# Covering a greasy helix with charged edges: a two-helix binder for uL10

Some protein surfaces ask a binder for two opposite things at once. The site here is a long helix whose exposed face is lined with phenylalanine, leucine, valine and tyrosine, while lysines, aspartates and glutamates sit along its edges. A binder has to bury the greasy strip without leaving the charged groups unsatisfied. The target is the large ribosomal subunit protein uL10 from a Mollicutes bacterium, part of the base of the ribosomal stalk.

Everything below is computed: nobody made or tested these proteins, and both the structures and the effects on binding are predictions.

Target sequence: MANPKVIEKKKTIVNEITEKIKEAQSVVFFDYSGLSVVELTELRKALKEIDSEFKVYKNTLTRRALNNLNIDLENYLEGPKAILFGPDAVAPIKVLNDFAKKHDTLEMKVGIVEGQIVGLDTLKELAKIPSKDTLLNQFAYGLMGVVRDFAICVDLYAKKLEENKKEEL

Starting binder sequence: NSEQEEKDAAFAKKLKELAKEIAENQPKWLKVFFKFMKEIGEDGKGKPSVKTLIELWKPVKEMDELTKKIRKLRKEIEEEAKKKQ

Co-folded model of the target and the binder:
Amino acid sequence: MANPKVIEKKKTIVNEITEKIKEAQSVVFFDYSGLSVVELTELRKALKEIDSEFKVYKNTLTRRALNNLNIDLENYLEGPKAILFGPDAVAPIKVLNDFAKKHDTLEMKVGIVEGQIVGLDTLKELAKIPSKDTLLNQFAYGLMGVVRDFAICVDLYAKKLEENKKEEL
Amino acid sequence: NSEQEEKDAAFAKKLKELAKEIAENQPKWLKVFFKFMKEIGEDGKGKPSVKTLIELWKPVKEMDELTKKIRKLRKEIEEEAKKKQ
């Protein structure tokens, strides 16, 4: 006979996972085995700066939460997995991908972004996109920069033509 | 002289091509930008869709490439001016 307190605790954890996945803009499942305590602490600090976190849950509980959401990730729930939850669609993926480049023992496996399953290739592409504010700044500077650089180039050409006329007179 | 006139004409042609490229792309870039601004709202607190972020990232890269073309031409004109010193 199963202990009622253990059953209720597991249901609470499954509900927690379910709600966290529903509320997050980005969710990433990654393999953290082989990372040192120092490396995990560094990752936690980096994610905390962008209001993100990761947690480790038993795969059986994670599987039940995913079933509640009708999300099939069974092929990815082998071995210990951590789950990253982020309030931004891109920034947490970028932090995790940058960390994975420095620490080859960390492997991103699969994600859920805006309710859609995204594979490793898509996660890596999303990691290249700057933050909302950075992207806005880069767009603004790029737009003005194109016009400004072109105007400088035209001015230089015009001055060259004026010097040619002076030499001919 | 005729050699100098040919180089000046070549520079003018490249400037015209760059102006055309700018004129053709800026409306497309602004269209995506206005979509992004609509999604973030007047207070800037909205969260744009991932699709919109990808769509805005492409113009940023295109602007960078176009700036490189413009700076290359500027450098060519500067170097030609130095040959006459």

The starting binder was two helices joined by a loop. Its helix 1 laid Phe11, Leu15, Leu18, Ile22, Trp29, Phe33 and Phe36 along the target's helix, and its helix 2 added Leu56, Trp57, Val60, Met63, Leu66, Ile70, Leu73 and Ile77. Each mutant was compared with the reference, the best design so far.

## Phe139 and the middle of the strip

The first mutant changed valine 60 to isoleucine, methionine 63 to glutamine and aspartate 64 to arginine. It was inferior by the score, so the reference stayed. Binder Met63 had touched target Phe139, Gly142, Leu143 and Val146; Gln63 kept only Val146. Ile60 held the same neighbors as valine, and Arg64 made only slight contact with the target. The lost apolar contact around Phe139 may have contributed, though the three substitutions were not separated.

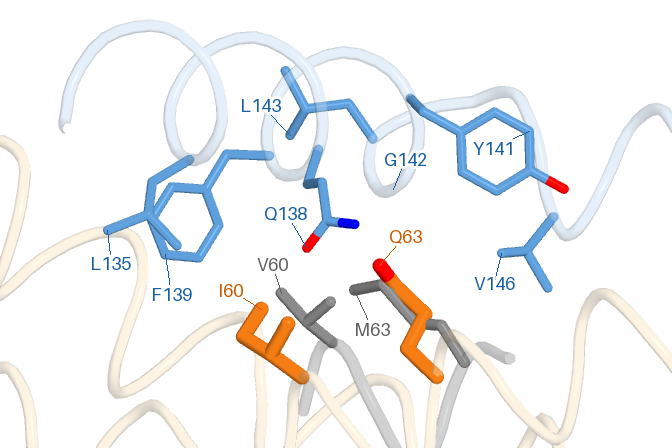
Methionine 63 to glutamine and valine 60 to isoleucine, with old side chains in gray, new ones in orange, and target residues including Phe139, Leu143 and Val146 in blue. Throughout, dashed lines are the polar contacts of just the one model drawn; a bond that most other predictions lack is treated as absent in the text.

## Helix 2, from Ile129 to Lys160

Next came leucine 53 to lysine, isoleucine 77 to leucine and glutamate 80 to arginine. Predicted affinity was essentially unchanged, and none was kept. Lys53 still lay against target Ile129 and also reached Leu135, while Leu77 kept Leu156 and Tyr157 and added Cys153. Arg80, however, put a positive charge near target Lys160, and binder Asp8 lost its salt bridge to that lysine. Gains and losses may simply have offset each other.

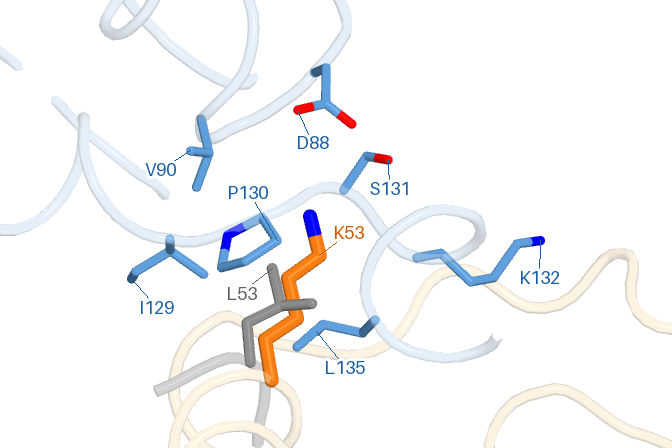
Leucine 53 to lysine, beside target Ile129, Lys132 and Leu135.

Another mutant combined alanine 19 to glycine, serine 49 to lysine, leucine 66 to threonine and glutamate 80 to proline. It performed on a par with the reference in silico, which was retained. Thr66 still met target Val146, despite being smaller and more polar than leucine. Gly19 had less contact with Phe150, Pro80 had less with Lys160, and position 49 stayed at the margin near Glu114. These modest local changes fit a flat result.

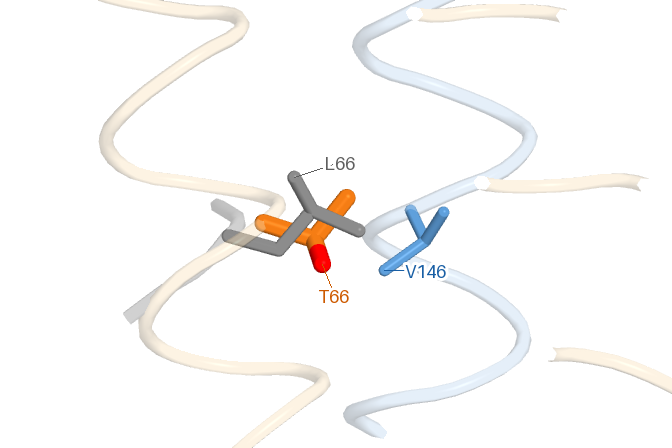
Leucine 66 to threonine, facing target Val146.

Asparagine 1 to serine and glutamate 24 to valine were then tried together. Computed binding did not noticeably move, and the reference stood. Residue 1 had only a marginal contact with target Glu168 before and after, and residue 24 had no steady contact in either form. With so little interface involved, a neutral result is unsurprising.

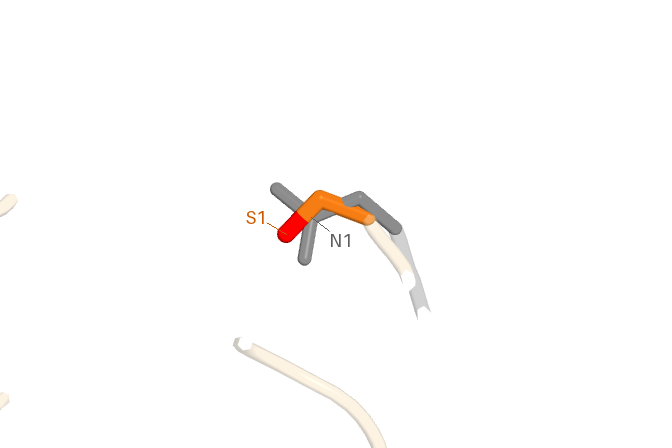
Asparagine 1 to serine, with no target residue close enough to be drawn.

## The Cys153 to Tyr157 end

One mutant carried leucine 15 to alanine, glutamine 26 to arginine, leucine 73 to lysine and arginine 74 to valine. It underperformed the reference in silico and was dropped. Leu15 had covered target Cys153 and Tyr157; Ala15 made only a light contact with Phe150. The other three positions kept apolar neighbors: Arg26 touched Leu143 and Val147, Lys73 held Cys153, and Val74 exchanged Ile152 for Cys153 and Leu156. Shortening residue 15 is a plausible cause, but not an isolated one.

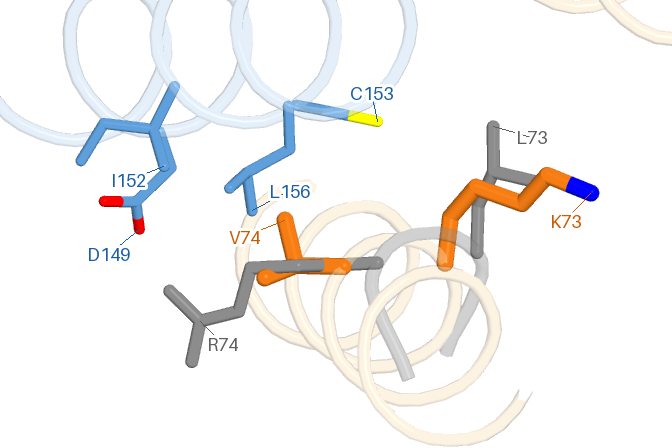
Arginine 74 to valine and leucine 73 to lysine, near target Ile152, Cys153 and Leu156.

Position 15 was tested in the other direction with leucine 15 to phenylalanine, alongside lysine 45 to leucine, valine 50 to isoleucine and leucine 53 to lysine. The score was about the same, so nothing carried over. Phe15 reached target Phe150, Cys153, Val154 and Tyr157. Ile50 added Val90 and Leu126 while preserving its backbone hydrogen bond to Glu114, and residue 45 remained marginal near Lys132. Binder Asp8 lost contacts with Leu161 and Asn164, but the contacts do not clearly explain why the added bulk brought no gain.

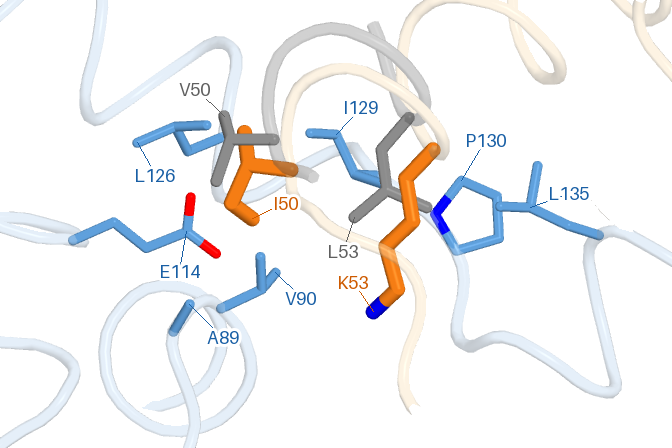
Valine 50 to isoleucine and leucine 53 to lysine, near target Val90, Glu114, Leu126 and Ile129.

The following mutant changed aspartate 8 to asparagine, isoleucine 40 to leucine, lysine 47 to asparagine and arginine 74 to glutamine. It was superior by the score, and all four substitutions entered the reference. Asn8 replaced a salt bridge to target Lys160 with a hydrogen bond and kept its bond to Asn164. Asn47 hydrogen-bonded to Lys132 and to the backbone of Pro87, where Lys47 had made little contact. Gln74 bonded to the backbone of Asp149 and touched Ile152, Cys153 and Leu156. Leu40 stayed against Lys132. The new polar contacts at 47 and 74 probably helped, although their shares are unknown.

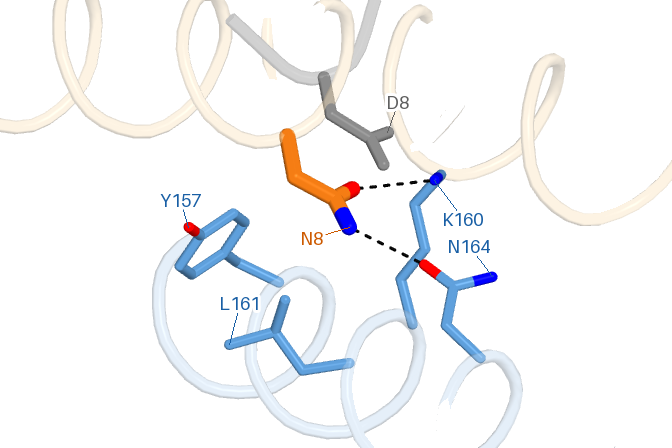
Aspartate 8 to asparagine, among target Tyr157, Lys160, Leu161 and Asn164.

## Phe139 again, from both helices

Alanine 19 to glycine and methionine 63 to glutamine now returned in new company, with proline 59 to alanine. Predicted affinity increased, and the trio joined the reference. This time Gln63 kept target Phe139 and Gly142, losing Leu143 and Val146. Ala59 settled against Phe139, which Pro59 had hardly met, while Gly19 gave up most of its contact with Phe150. Alanine generally suits the middle of a helix better than proline, which may be part of the reason; no single substitution can claim the gain.

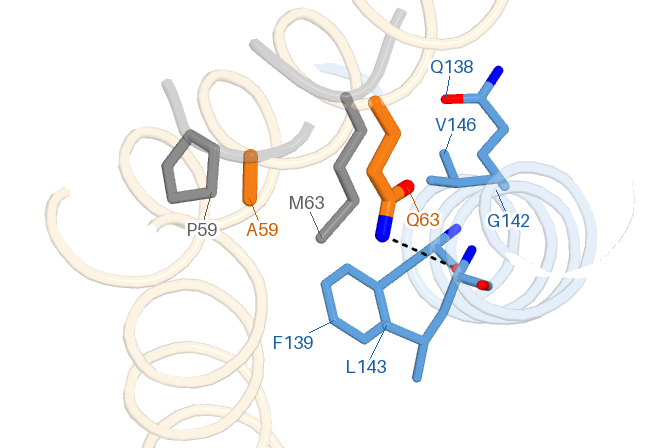
Methionine 63 to glutamine and proline 59 to alanine, around target Phe139, Gly142 and Leu143.

Leucine 18 to methionine, glutamine 63 to histidine, glutamate 78 to isoleucine and glutamate 80 to glutamine followed. There was no clear change in computed binding, and the reference was left alone. His63 touched target Phe139, Gly142 and Leu143 and hydrogen-bonded to the backbone of Leu143. Met18 stayed on Phe150, Ile78 on Leu156 and Gln80 on Lys160. Binder Trp29 lost its contact with Val146, which may have balanced the histidine's additions.

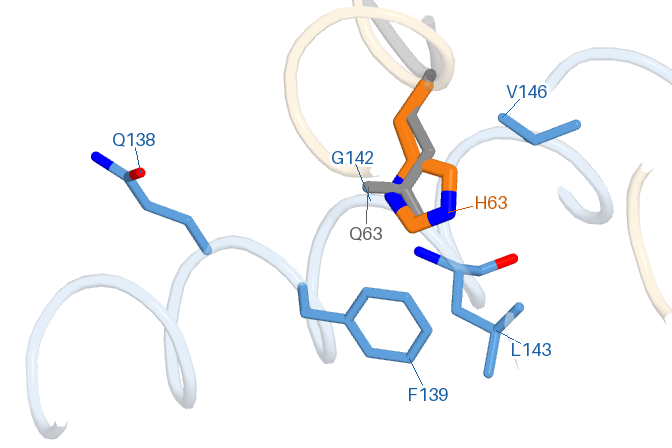
Glutamine 63 to histidine, near target Phe139, Gly142 and Leu143.

## The Glu125 edge

Two substitutions on helix 2 came next: leucine 53 to glutamine and isoleucine 54 to arginine. The pair outperformed the reference in silico and was carried forward. Leu53 had touched target Val90, Ile129, Lys132 and Leu135, whereas Gln53 kept only Val90. Ile54 had rested on Ile129; Arg54 instead formed a salt bridge with Glu125. Pairing opposite charges at this edge probably outweighed the lost apolar contact.

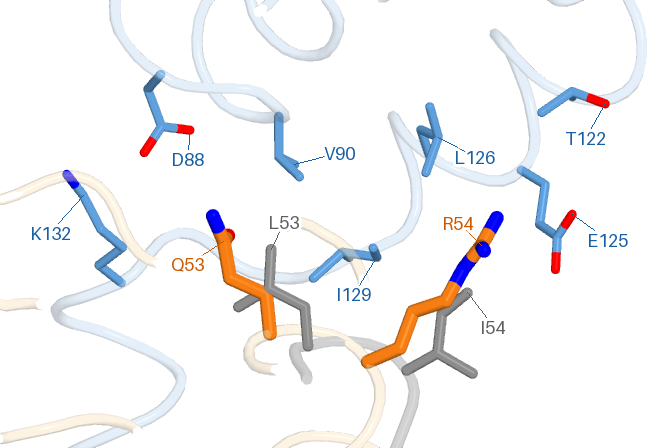
Leucine 53 to glutamine and isoleucine 54 to arginine, near target Val90, Glu125 and Ile129.

## Helix 1 across the strip

Leucine 18 to phenylalanine, phenylalanine 36 to methionine and glutamine 74 to valine were combined. The result was a near tie, so the reference held. Phe18 kept target Phe150, and Met36 kept Lys132 but lost Leu136. Val74 retained its apolar neighbors without the hydrogen bond to the backbone of Asp149. Binder Phe11 gained Cys153 and Leu156, which may have compensated.

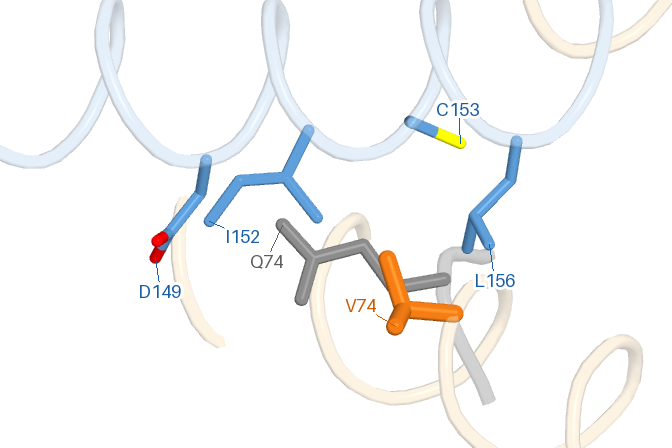
Glutamine 74 to valine, beside target Asp149, Ile152, Cys153 and Leu156.

With glutamine 26 to tyrosine and phenylalanine 33 to leucine, predicted affinity again stayed level, and neither was adopted. Tyr26 kept target Leu143, hydrogen-bonded to its backbone, and added Val146 and Val147. Leu33 held Phe139 but no longer reached Leu136. The larger side chain at 26 may have made up for the smaller one at 33.

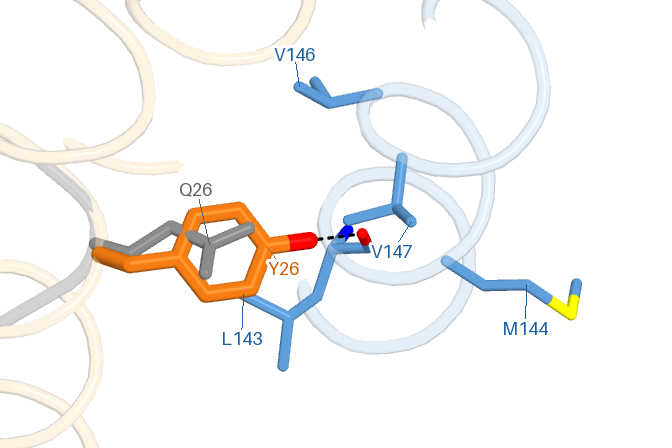
Glutamine 26 to tyrosine, near target Leu143, Val146 and Val147.

A four-part mutant brought asparagine 8 to aspartate, phenylalanine 11 to alanine, glutamine 53 to arginine and leucine 56 to tryptophan. Computed binding went down sharply, and the reference was unchanged. On paper much was gained: Asp8 formed a salt bridge with target Lys160, Arg53 formed one with Asp88, and Trp56 hydrogen-bonded to the backbone of Leu135. But Ala11 kept only Tyr157, where Phe11 had also covered Lys160. Losing that aromatic bulk is the likeliest explanation, though it was not tested alone.

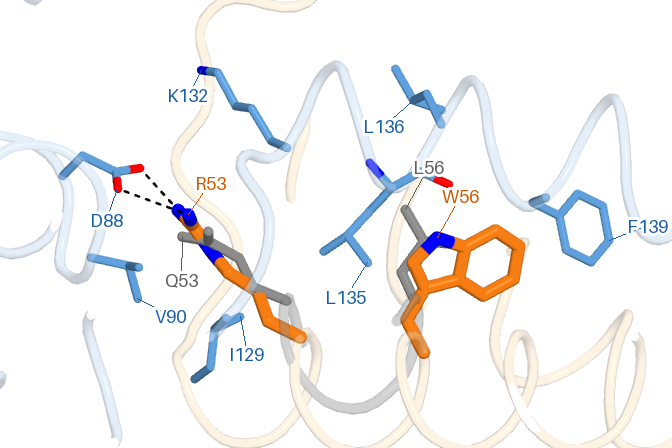
Glutamine 53 to arginine and leucine 56 to tryptophan, near target Asp88, Leu135 and Phe139.

## The loop beside Lys132

Glutamine 4 to asparagine, leucine 40 to phenylalanine and proline 48 to arginine made up the next mutant. It was expected to hurt binding and was set aside. The shorter Asn4 lost the hydrogen bond to target Lys160. Phe40 made fuller contact with Lys132, but Arg48 left that lysine for marginal contact with Ala89 and Glu114. Nearby, Gly46 lost its backbone hydrogen bond to Lys132 and Asn47 lost Pro87. A positive charge at 48, so near Lys132, may have disturbed the loop.

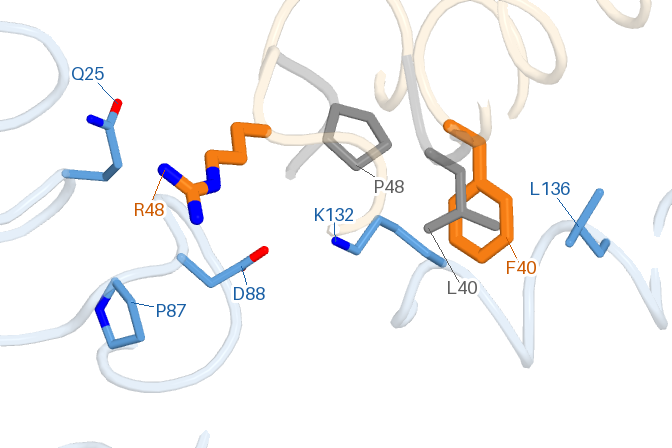
Proline 48 to arginine and leucine 40 to phenylalanine, near target Pro87, Asp88 and Lys132.

Leucine 30 to threonine, proline 48 to lysine and isoleucine 77 to glutamine were tried next. This mutant, too, was inferior by the score, and the reference remained. Gln77 hydrogen-bonded to target Lys160 and kept Leu156, but lost Tyr157. Lys48 made only slight contact with Lys132, and Thr30 gave up a light contact with Phe139 and Leu143. Swapping an apolar side chain for a polar one at 77 may have cost more than the new bonds returned.

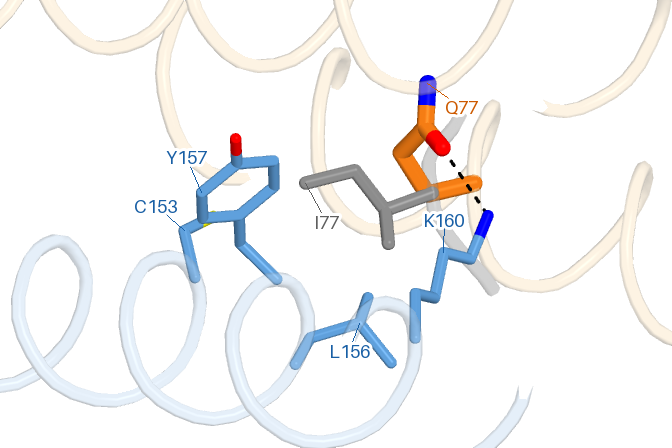
Isoleucine 77 to glutamine, near target Leu156, Tyr157 and Lys160.

## Asp149 and its neighbors

Alanine 12 to leucine and threonine 67 to serine left predicted affinity about where it was, and the reference did not change. Leu12 pressed more fully against target Tyr157, and Ser67 hydrogen-bonded to Asp149. Binder Ile70, however, lost Val146, a possible counterweight.

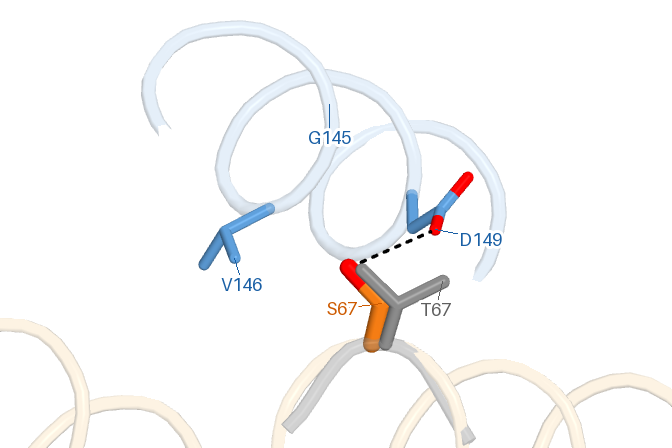
Threonine 67 to serine, near target Gly145, Val146 and Asp149.

Serine 49 to arginine, arginine 54 to phenylalanine, isoleucine 70 to valine and glutamine 74 to asparagine came as a set. Predicted affinity decreased, and all four were discarded. Phe54 had no steady target contact, so the salt bridge to Glu125 was gone. Val70 lost Val146, Asn74 moved its hydrogen bond from the backbone of Asp149 to that of Cys153 and lost Ile152, and Arg49 stayed marginal. The missing charge pair at Glu125 is one likely contributor.

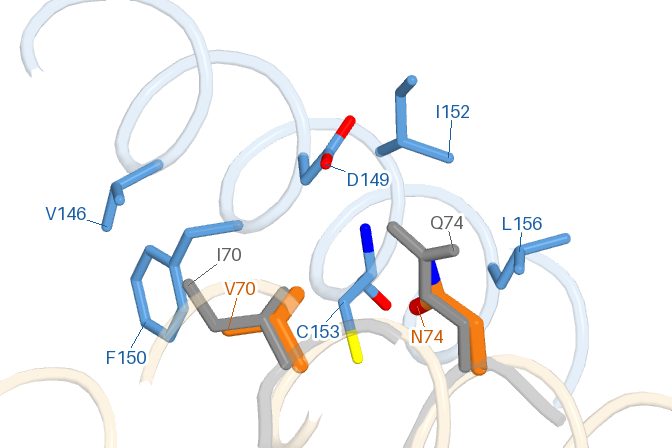
Glutamine 74 to asparagine and isoleucine 70 to valine, near target Val146, Asp149 and Cys153.

## Both ends of helix 1

Phenylalanine 11 to tryptophan was paired with phenylalanine 36 to lysine. The mutant fell far below the reference in silico and was rejected. Trp11 kept target Tyr157 and Lys160. Lys36 hydrogen-bonded to the backbone of Lys132 but lost the apolar contact with Leu136. Putting a positive charge in place of an aromatic ring beside a lysine is a plausible cause, though tryptophan's share is unknown.

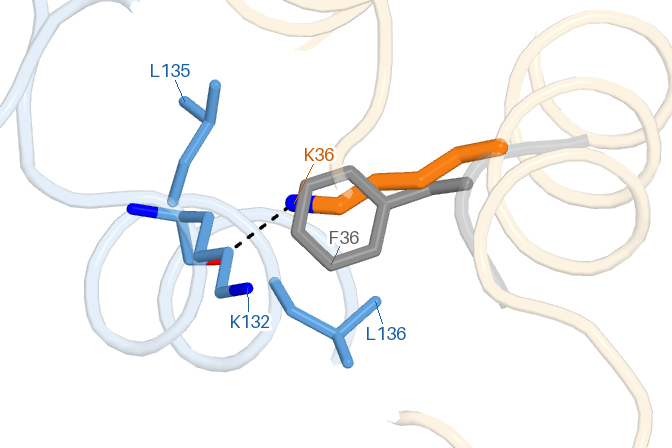
Phenylalanine 36 to lysine, near target Lys132, Leu135 and Leu136.

## The best design

The best design was therefore the reference that had gained Gln53 and Arg54. It also carried Asn8, Gly19, Leu40, Asn47, Ala59, Gln63 and Gln74, and its predicted affinity was far higher than the starting binder's.

Final binder sequence: NSEQEEKNAAFAKKLKELGKEIAENQPKWLKVFFKFMKELGEDGKGNPSVKTQRELWKAVKEQDELTKKIRKLQKEIEEEAKKKQ

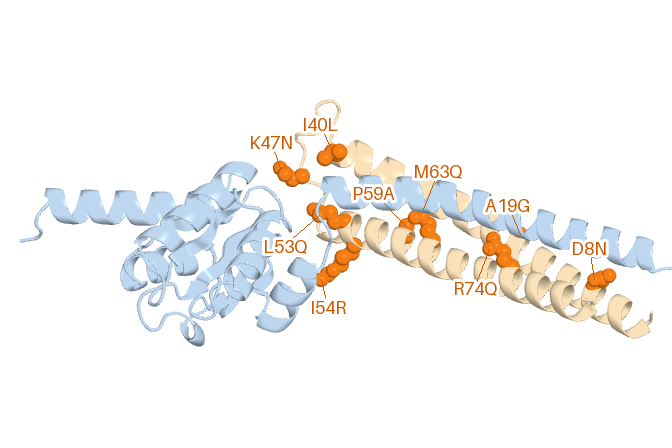
The whole final complex, with the target in pale blue, the binder in pale orange, and the side chains that differ from the start as orange spheres.

## What this target wants from a binder

The predictions favor a continuous apolar cover over the target's helix from Leu136 to Tyr157. On binder helix 1, Phe11, Leu15, Leu18, Ile22, Trp29, Phe33 and Phe36 supply it; on helix 2, Leu56, Trp57, Val60, Leu66, Ile70, Leu73 and Ile77 do. The exact shape is often negotiable: methionine or phenylalanine at 18, phenylalanine at 15, leucine at 33 or 77 and methionine at 36 all came out neutral in combination. Alanine at 11 or 15, glutamine at 77 and lysine at 36 appeared only in mutants that scored worse, so shrinking or polarizing these positions looks risky.

Around the edges, the predictions favor side chains matched to their neighbors. Arg54 suits Glu125, and both its arrival and its removal agree with that, though always in company. Asn8 and Gln4 can bond to Lys160, and Asn47 to Lys132 and Pro87. Gln74 suits the backbone near Asp149, but valine there was tolerated, so that bond may not be essential.

Near Lys132, added positive charge is best avoided: arginine and lysine at 48, like lysine at 36, all sat in losing combinations, while Pro48 kept its contact. Position 63 is a caution against quick rules, since glutamine appeared in both a weaker and a stronger mutant. Its partners, and whether it keeps touching Phe139, may matter as much as the residue itself.